Interviewer: The target is the S-layer protein C-terminal domain-containing protein from Lactobacillus, possibly just one domain of it.

Target sequence: MVYPETVRLTDGVLAYKLTDNQYVLAANIDGTLRKLKHNAYVYQTGSKRANHRLLRKGRYIRTYGAPYQFKNGKLYYRIGGPKKQYVKVRNFK

Starting nanobody, numbered sequentially: QVQLVESGGGSVQAGGSLRLSCAASGSTYDIRLAGWFRQAPGKEREGVAALITATGDTYYANSVKGRFTVSLDNAKNTVYLQMNSLKPEDTALYYCAAYEKRFGPSGPPRERNYWGQGTQVTVSA

Structure prediction before any mutation:
């Protein structure tokens, strides 16, 4: 048995059906594959690195949810799933 | 592989509270949803609460909204269900569940469900 149930909405967009007819767009669960246009650091917060890794330009990175703005005013994508790891949106443009 | 172990079940009078825990071990990187189901005798298993691990968003069955709260402690790889204002109708075997979706470089993603053994919650009038 596969949990959760996946359904296609009337506009063709894929969603997951949760309890009591609550639906979540699949992109919010599965994420979106995006190609880096620049080398990128991985941040825990807008000013603090999560680790010492450098993600190379050209690498495909899966991002989750909408861009998040930290107090520094800059936009970041979440990349770590359950881990709080972020990459600047600018590195994908 | 992921293993799920529930704890925190027990007996309580109506109006009381319990906190269930679901400790996850193994590789949890690809867990996309975590949550709780319950099954009362003679009834089908039903979803109670769900948490999207990537965003922290939570979803609840209508029958428990405002009374139950699902949460995740990433440091402990543990999902909690705080149950307040318990009713006899909440009596059930409660299961922790996790949904894994792993994307590879090609082909369809690998999907798996993991279930705990269940922990009994009994609410007396």

Designer: Every structure and binding outcome here is computed, and none is measured.

Interviewer: What does Arg32Met + Ala54Glu do to the nanobody?

Designer: It is predicted to diminish binding. In CDR1, Arg32 lies against target Ile29 and Tyr64 and hydrogen-bonds to the latter. In CDR2, Ala54 sits by target Tyr64 and Gly81. Methionine cannot keep that bond, and glutamate may crowd the site, but the model finds no reliable placement to show which matters.

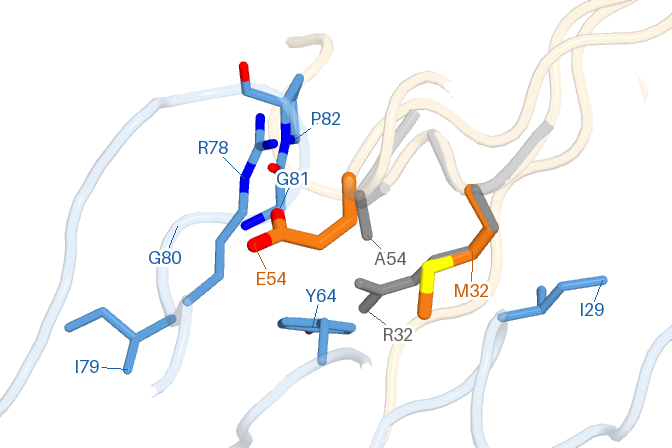
Ala54Glu and Arg32Met on the earlier pose near target Ile29, Tyr64 and Gly81, with old side chains gray, new ones orange and target residues blue. Dashes in these pictures mark polar contacts in a single prediction; the discussion ignores those that don't recur across predictions.

Interviewer: How about Thr53Ile + Asn113Ser?

Designer: That ranks higher and becomes the current lead. Ile53 gives up threonine's contact with target Pro82. In CDR3, Ser113 keeps a hydrogen bond to the backbone of target Tyr3 but drops the one to Met1. Binder residues 34 and 35 gain backbone bonds to Tyr3, so closer seating there may explain the gain, though neither mutation can be credited alone.

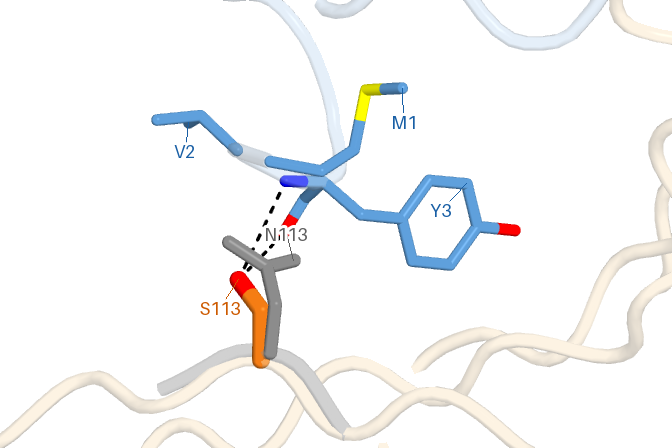
Asn113Ser beside target Met1, Val2 and Tyr3.

Interviewer: And Gly35Ser + Tyr99Val?

Designer: By the model, it is far less likely to bind. Gly35 makes one of those backbone bonds, while Tyr99 in CDR3 rests on target Tyr3, Pro4 and Tyr16 and hydrogen-bonds to Tyr16. No convincing complex emerges. Valine lacks the ring's reach, and serine may intrude where glycine leaves room.

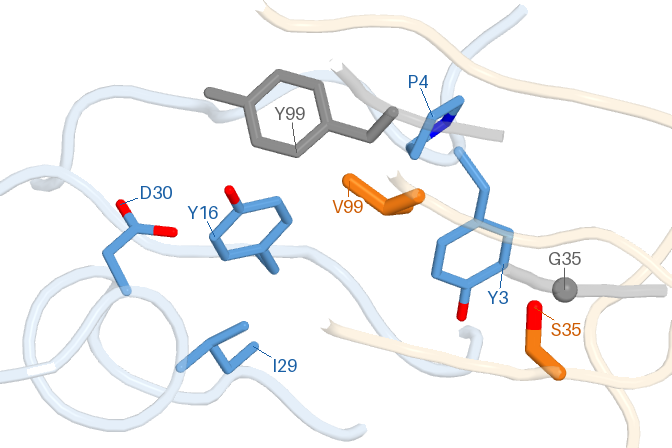
Tyr99Val and Gly35Ser with target Tyr3, Pro4 and Tyr16.

Interviewer: What happens with Thr55Trp + Ser113Trp?

Designer: The design ranks far lower. Thr55 contacts target Tyr64 and Arg78, whereas tryptophan meets Asn28 and Gly65. Trp113 still touches target Tyr3 but loses the hydrogen bond. The nanobody shifts, and its Leu33 leaves target Tyr3, Leu18 and Ile29, suggesting that the added bulk pries it out of place.

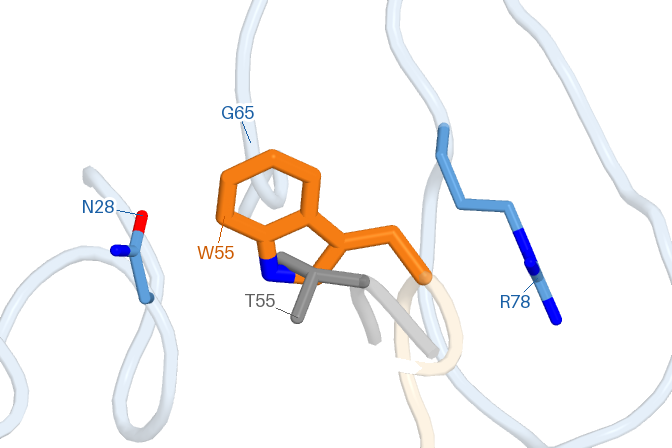
Thr55Trp with target Asn28, Gly65 and Arg78.

Interviewer: What comes of Ala34Val + Glu111Lys?

Designer: The pair is predicted to boost binding, and both join the current lead. Val34 keeps alanine's backbone bond to target Tyr3, and CDR3 position 111 has no stable contact before or after. Binder Tyr99 gains packing on target Ile29 and a hydrogen bond to target Asp30. The effect looks indirect, and the contacts don't reveal its source.

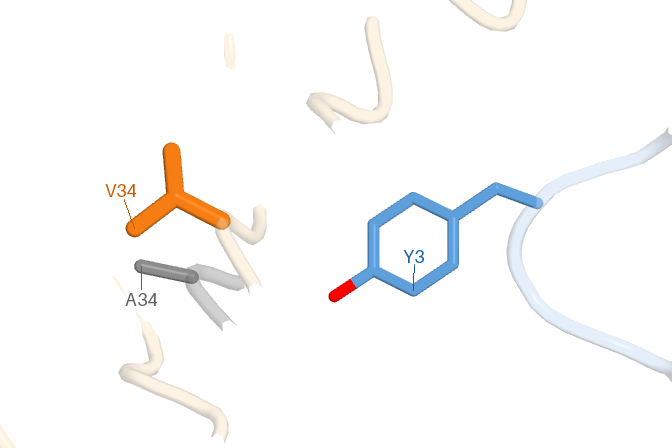
Ala34Val next to target Tyr3.

Interviewer: Where does Ile52Gly + Thr55Ile land?

Designer: It ranks about the same, so neither is kept. Ile52 in CDR2 leans on target Asn28 and Ile29, while glycine only grazes Ile29. Ile55 preserves threonine's contacts with target Tyr64 and Arg78, including a backbone bond that needs no particular side chain. Either Ile52 contributes little or Ile55 compensates.

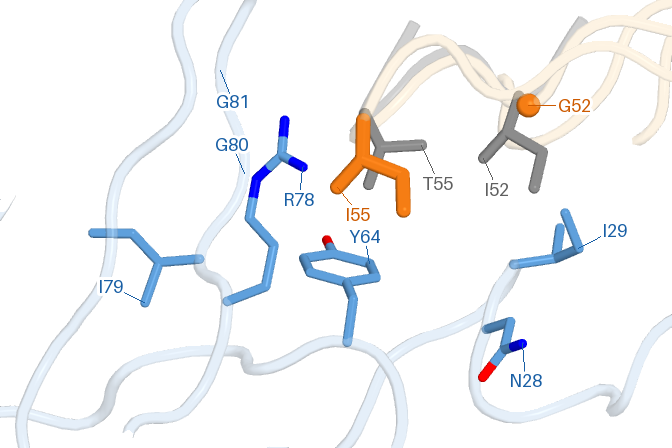
Thr55Ile and Ile52Gly among target Asn28, Ile29, Tyr64 and Arg78.

Interviewer: And Ile52Trp + Ser113Thr?

Designer: A large drop in binding is predicted. The model cannot place this nanobody with confidence. Tryptophan may not fit where isoleucine meets target Asn28 and Ile29, or threonine's extra methyl may disturb the serine's bond to the backbone of target Tyr3.

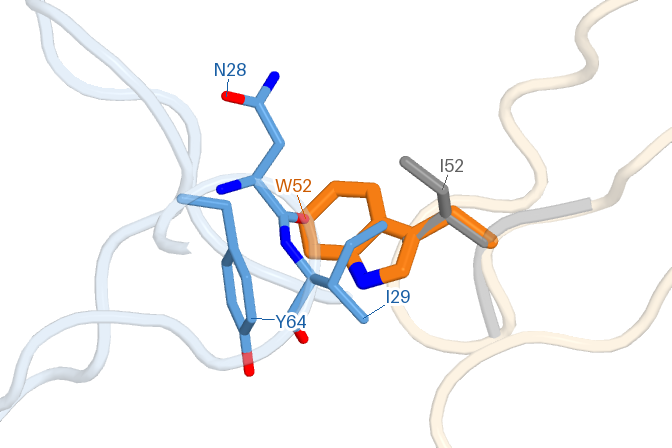
Ile52Trp on the earlier pose, near target Asn28, Ile29 and Tyr64.

Interviewer: How does Tyr59Ser + Tyr99Lys fare?

Designer: It ranks far lower, with no dependable pose. Tyr59 in CDR2 covers target Leu18, Gln22 and Val24. Tyr99 spans target Tyr3, Pro4, Tyr16 and Ile29, with hydrogen bonds to Tyr16 and Asp30. Neither small serine nor flexible lysine offers a flat ring, so two packed patches probably suffer at once.

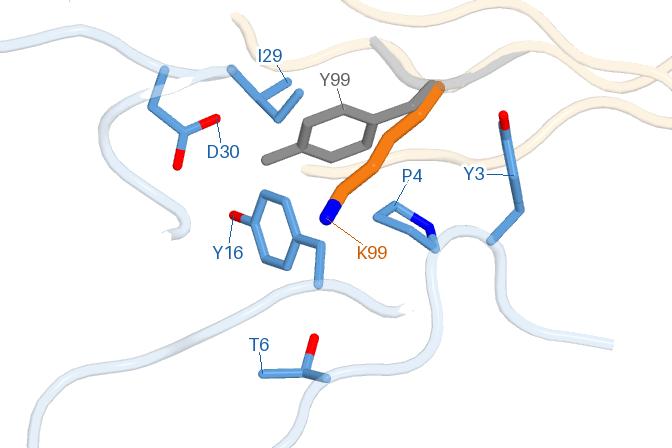
Tyr99Lys on the earlier pose, with target Tyr3, Pro4, Tyr16, Ile29 and Asp30.

Interviewer: What about Gly35Met + Ala50Gly?

Designer: That design is much less likely to bind, by the model. Met35 loses glycine's backbone bond to target Tyr3 and merely brushes Leu18 and Thr19. In CDR2, Gly50 loses alanine's contact with target Leu18. The pose moves, again pulling binder Leu33 off its partners. Both substitutions at 35 are consistent with a shortage of space, though neither comes alone.

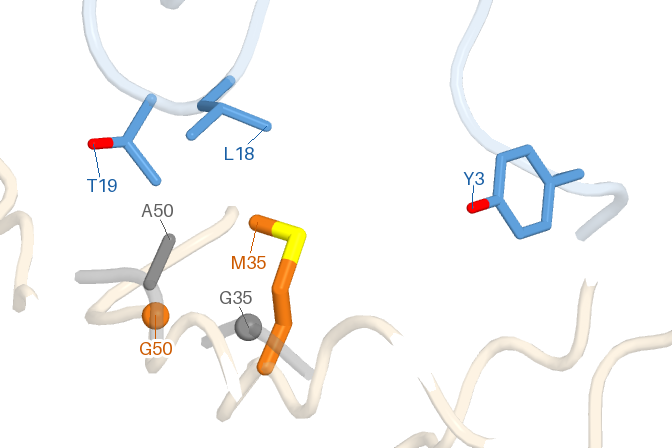
Gly35Met and Ala50Gly with target Tyr3, Leu18 and Thr19.

Interviewer: What does Val34Ala + Arg112Ala change?

Designer: Predicted binding is essentially unchanged, and the current lead stays. Alanine makes the same backbone bond to target Tyr3, and CDR3 position 112 has no lasting contact either way. This suggests that position 34 works through its backbone and doesn't require valine.

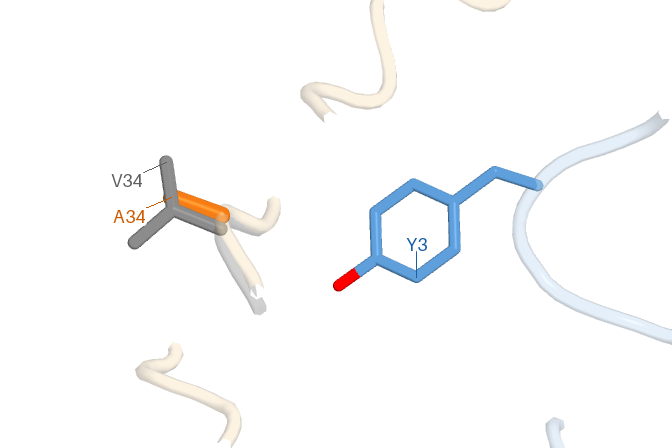
Val34Ala beside target Tyr3.

Interviewer: And Ile52Ser by itself?

Designer: It ranks level with the current lead and isn't adopted. Serine only skims target Asn28 and Ile29, where isoleucine packs. With no second mutation to compensate, this is better evidence that the large hydrophobic side chain at 52 is dispensable.

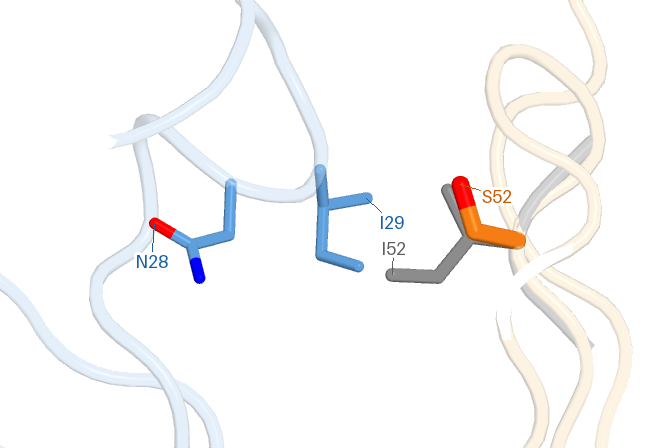
Ile52Ser near target Asn28 and Ile29.

Interviewer: What about Leu33Met, in CDR1?

Designer: That is predicted to diminish binding sharply. Methionine touches the same target residues as leucine, Tyr3, Pro4, Leu18 and Ile29, so its partners don't explain the drop. Elsewhere, binder Val34 and Gly47 lose backbone bonds to target Tyr3 and Asp20. My inference is that branched leucine seats this hydrophobic patch in a way the longer, more flexible methionine cannot.

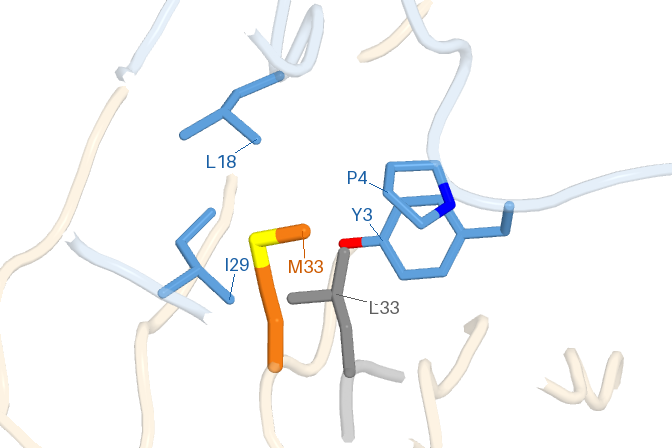
Leu33Met among target Tyr3, Pro4, Leu18 and Ile29.

Interviewer: How does Asp57Gln + Lys101Thr compare?

Designer: It ranks lower. Two salt bridges disappear, from Asp57 in CDR2 to target Arg78 and from Lys101 in CDR3 to target Asp30. Neutral Gln57 holds no contact, and short Thr101 scarcely reaches Asp30. Binder Lys111 picks up a bridge to that aspartate, apparently without making up the loss.

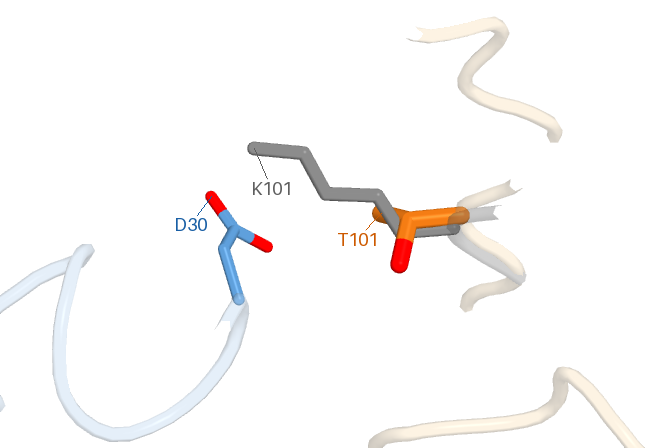
Lys101Thr beside target Asp30.

Interviewer: And Ala54Ser + Phe103Gln?

Designer: By the model, this one is less likely to bind. Ser54 stays against target Tyr64 but loses alanine's backbone bond to Gly81. In CDR3, Gln103 trades phenylalanine's packing on target Arg62 for a backbone hydrogen bond. Binder Arg32 also comes close to that arginine, like charge against like. Any of these could contribute.

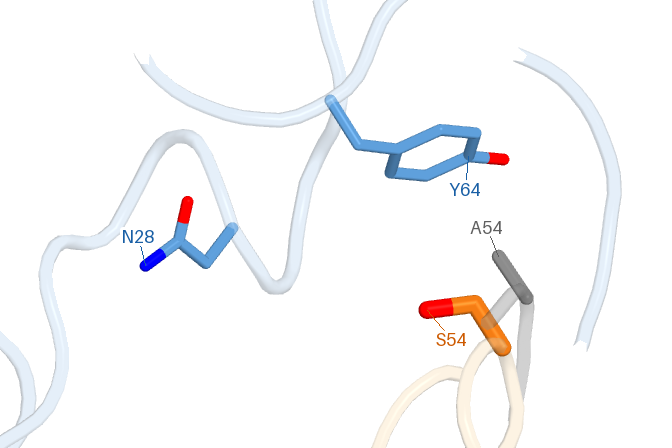
Ala54Ser with target Asn28 and Tyr64.

Interviewer: What is the outcome for Tyr59His + Phe103Tyr?

Designer: There is no clear change in predicted binding, so the current lead remains. His59 retains target Leu18 and Gln22 but not Val24, and Tyr103 rests on target Arg62 as phenylalanine does. Keeping a ring at each position seems to preserve enough packing.

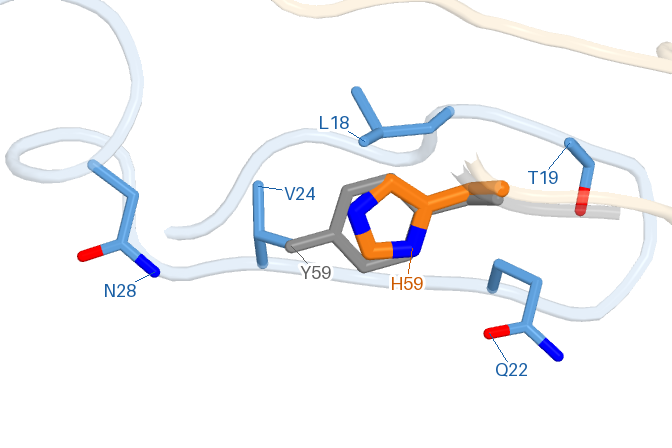
Tyr59His with target Leu18, Gln22 and Val24.

Interviewer: And Phe103Leu alone?

Designer: It is predicted to boost binding and is carried into the current lead. Leucine keeps the contact with target Arg62 and adds target Thr32 and Leu33. Binder Asp30 also gains a salt bridge to Arg62, although binder Arg32 now sits near that same positive charge. The compact, branched side chain probably nestles against these strand residues better than a ring.

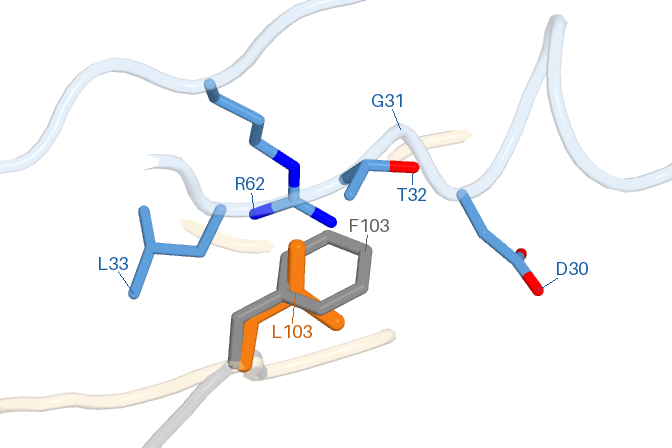
Phe103Leu with target Thr32, Leu33 and Arg62.

Interviewer: What does Tyr99Arg + Leu103Val give?

Designer: The design ranks far lower, and no trustworthy complex is found. Arginine could in principle pair with target Asp30, but it is a poor substitute for a ring packed among target Tyr3, Pro4, Tyr16 and Ile29. Valine may also fall short of leucine's new contacts.

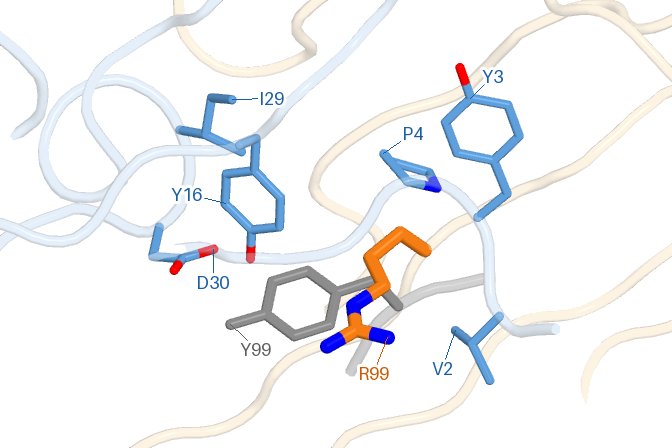
Tyr99Arg with target Tyr3, Pro4, Tyr16, Ile29 and Asp30.

Interviewer: How about Ala54Tyr + Tyr99Phe?

Designer: It is far less likely to bind, by the model, which settles on no pose. Phenylalanine keeps the ring but lacks the hydroxyl for hydrogen bonding to target Tyr16 and Asp30. Tyrosine at 54 may also crowd target Tyr64 and Gly81, so the hydroxyl's importance remains an inference.

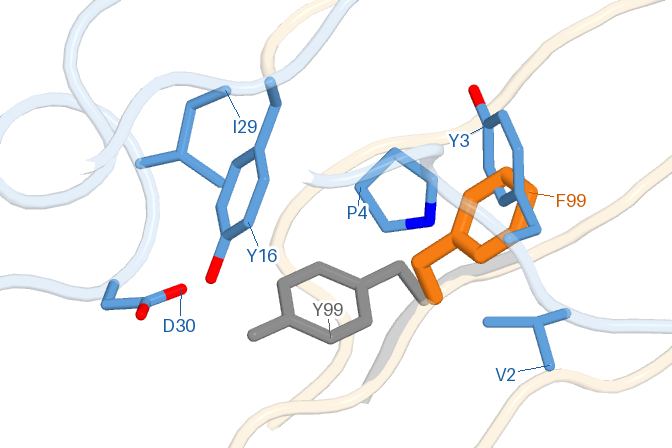
Tyr99Phe on the earlier pose, with target Tyr3, Tyr16 and Asp30.

Interviewer: Which design is best overall?

Designer: The one carrying Ala34Val + Thr53Ile + Phe103Leu + Glu111Lys + Asn113Ser. It ranks far higher than the start, and its predicted interface is confident.

Its sequence is: QVQLVESGGGSVQAGGSLRLSCAASGSTYDIRLVGWFRQAPGKEREGVAALIIATGDTYYANSVKGRFTVSLDNAKNTVYLQMNSLKPEDTALYYCAAYEKRLGPSGPPRKRSYWGQGTQVTVSA

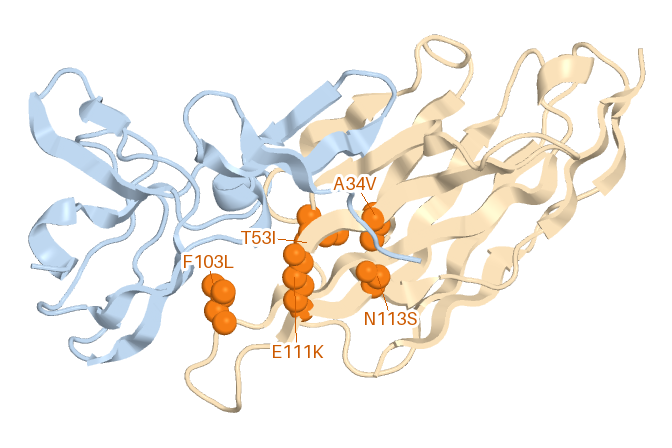
The whole final complex, with the target pale blue, the binder pale orange and side chains that differ from the start as orange spheres.

Interviewer: What does this target want from a binder?

Designer: The predictions favor a close fit around target Tyr3, Pro4, Tyr16, Leu18 and Ile29. On the binder, that means leucine at 33, where even methionine is costly, and tyrosine at 99, offering a ring for packing and a hydroxyl for target Tyr16 and Asp30. Every replacement of Tyr99 ranks far lower, though always alongside another mutation.

They also favor small binder residues where backbones approach: glycine at 35 and serine at 113 by target Tyr3, and alanine at 54 by target Gly81. Leucine suits binder position 103, against target Thr32, Leu33 and Arg62, and a ring at 59 covers target Leu18. Binder Asp57 and Lys101 seem worth keeping, although their salt bridges are absent from the final model.

Binder position 52 tolerates shrinking, and 34 accepts alanine or valine. The predictions argue against adding bulk at 35, 54 or 113, or tryptophan at 52 or 55, with the caution that all of that evidence comes from paired mutations.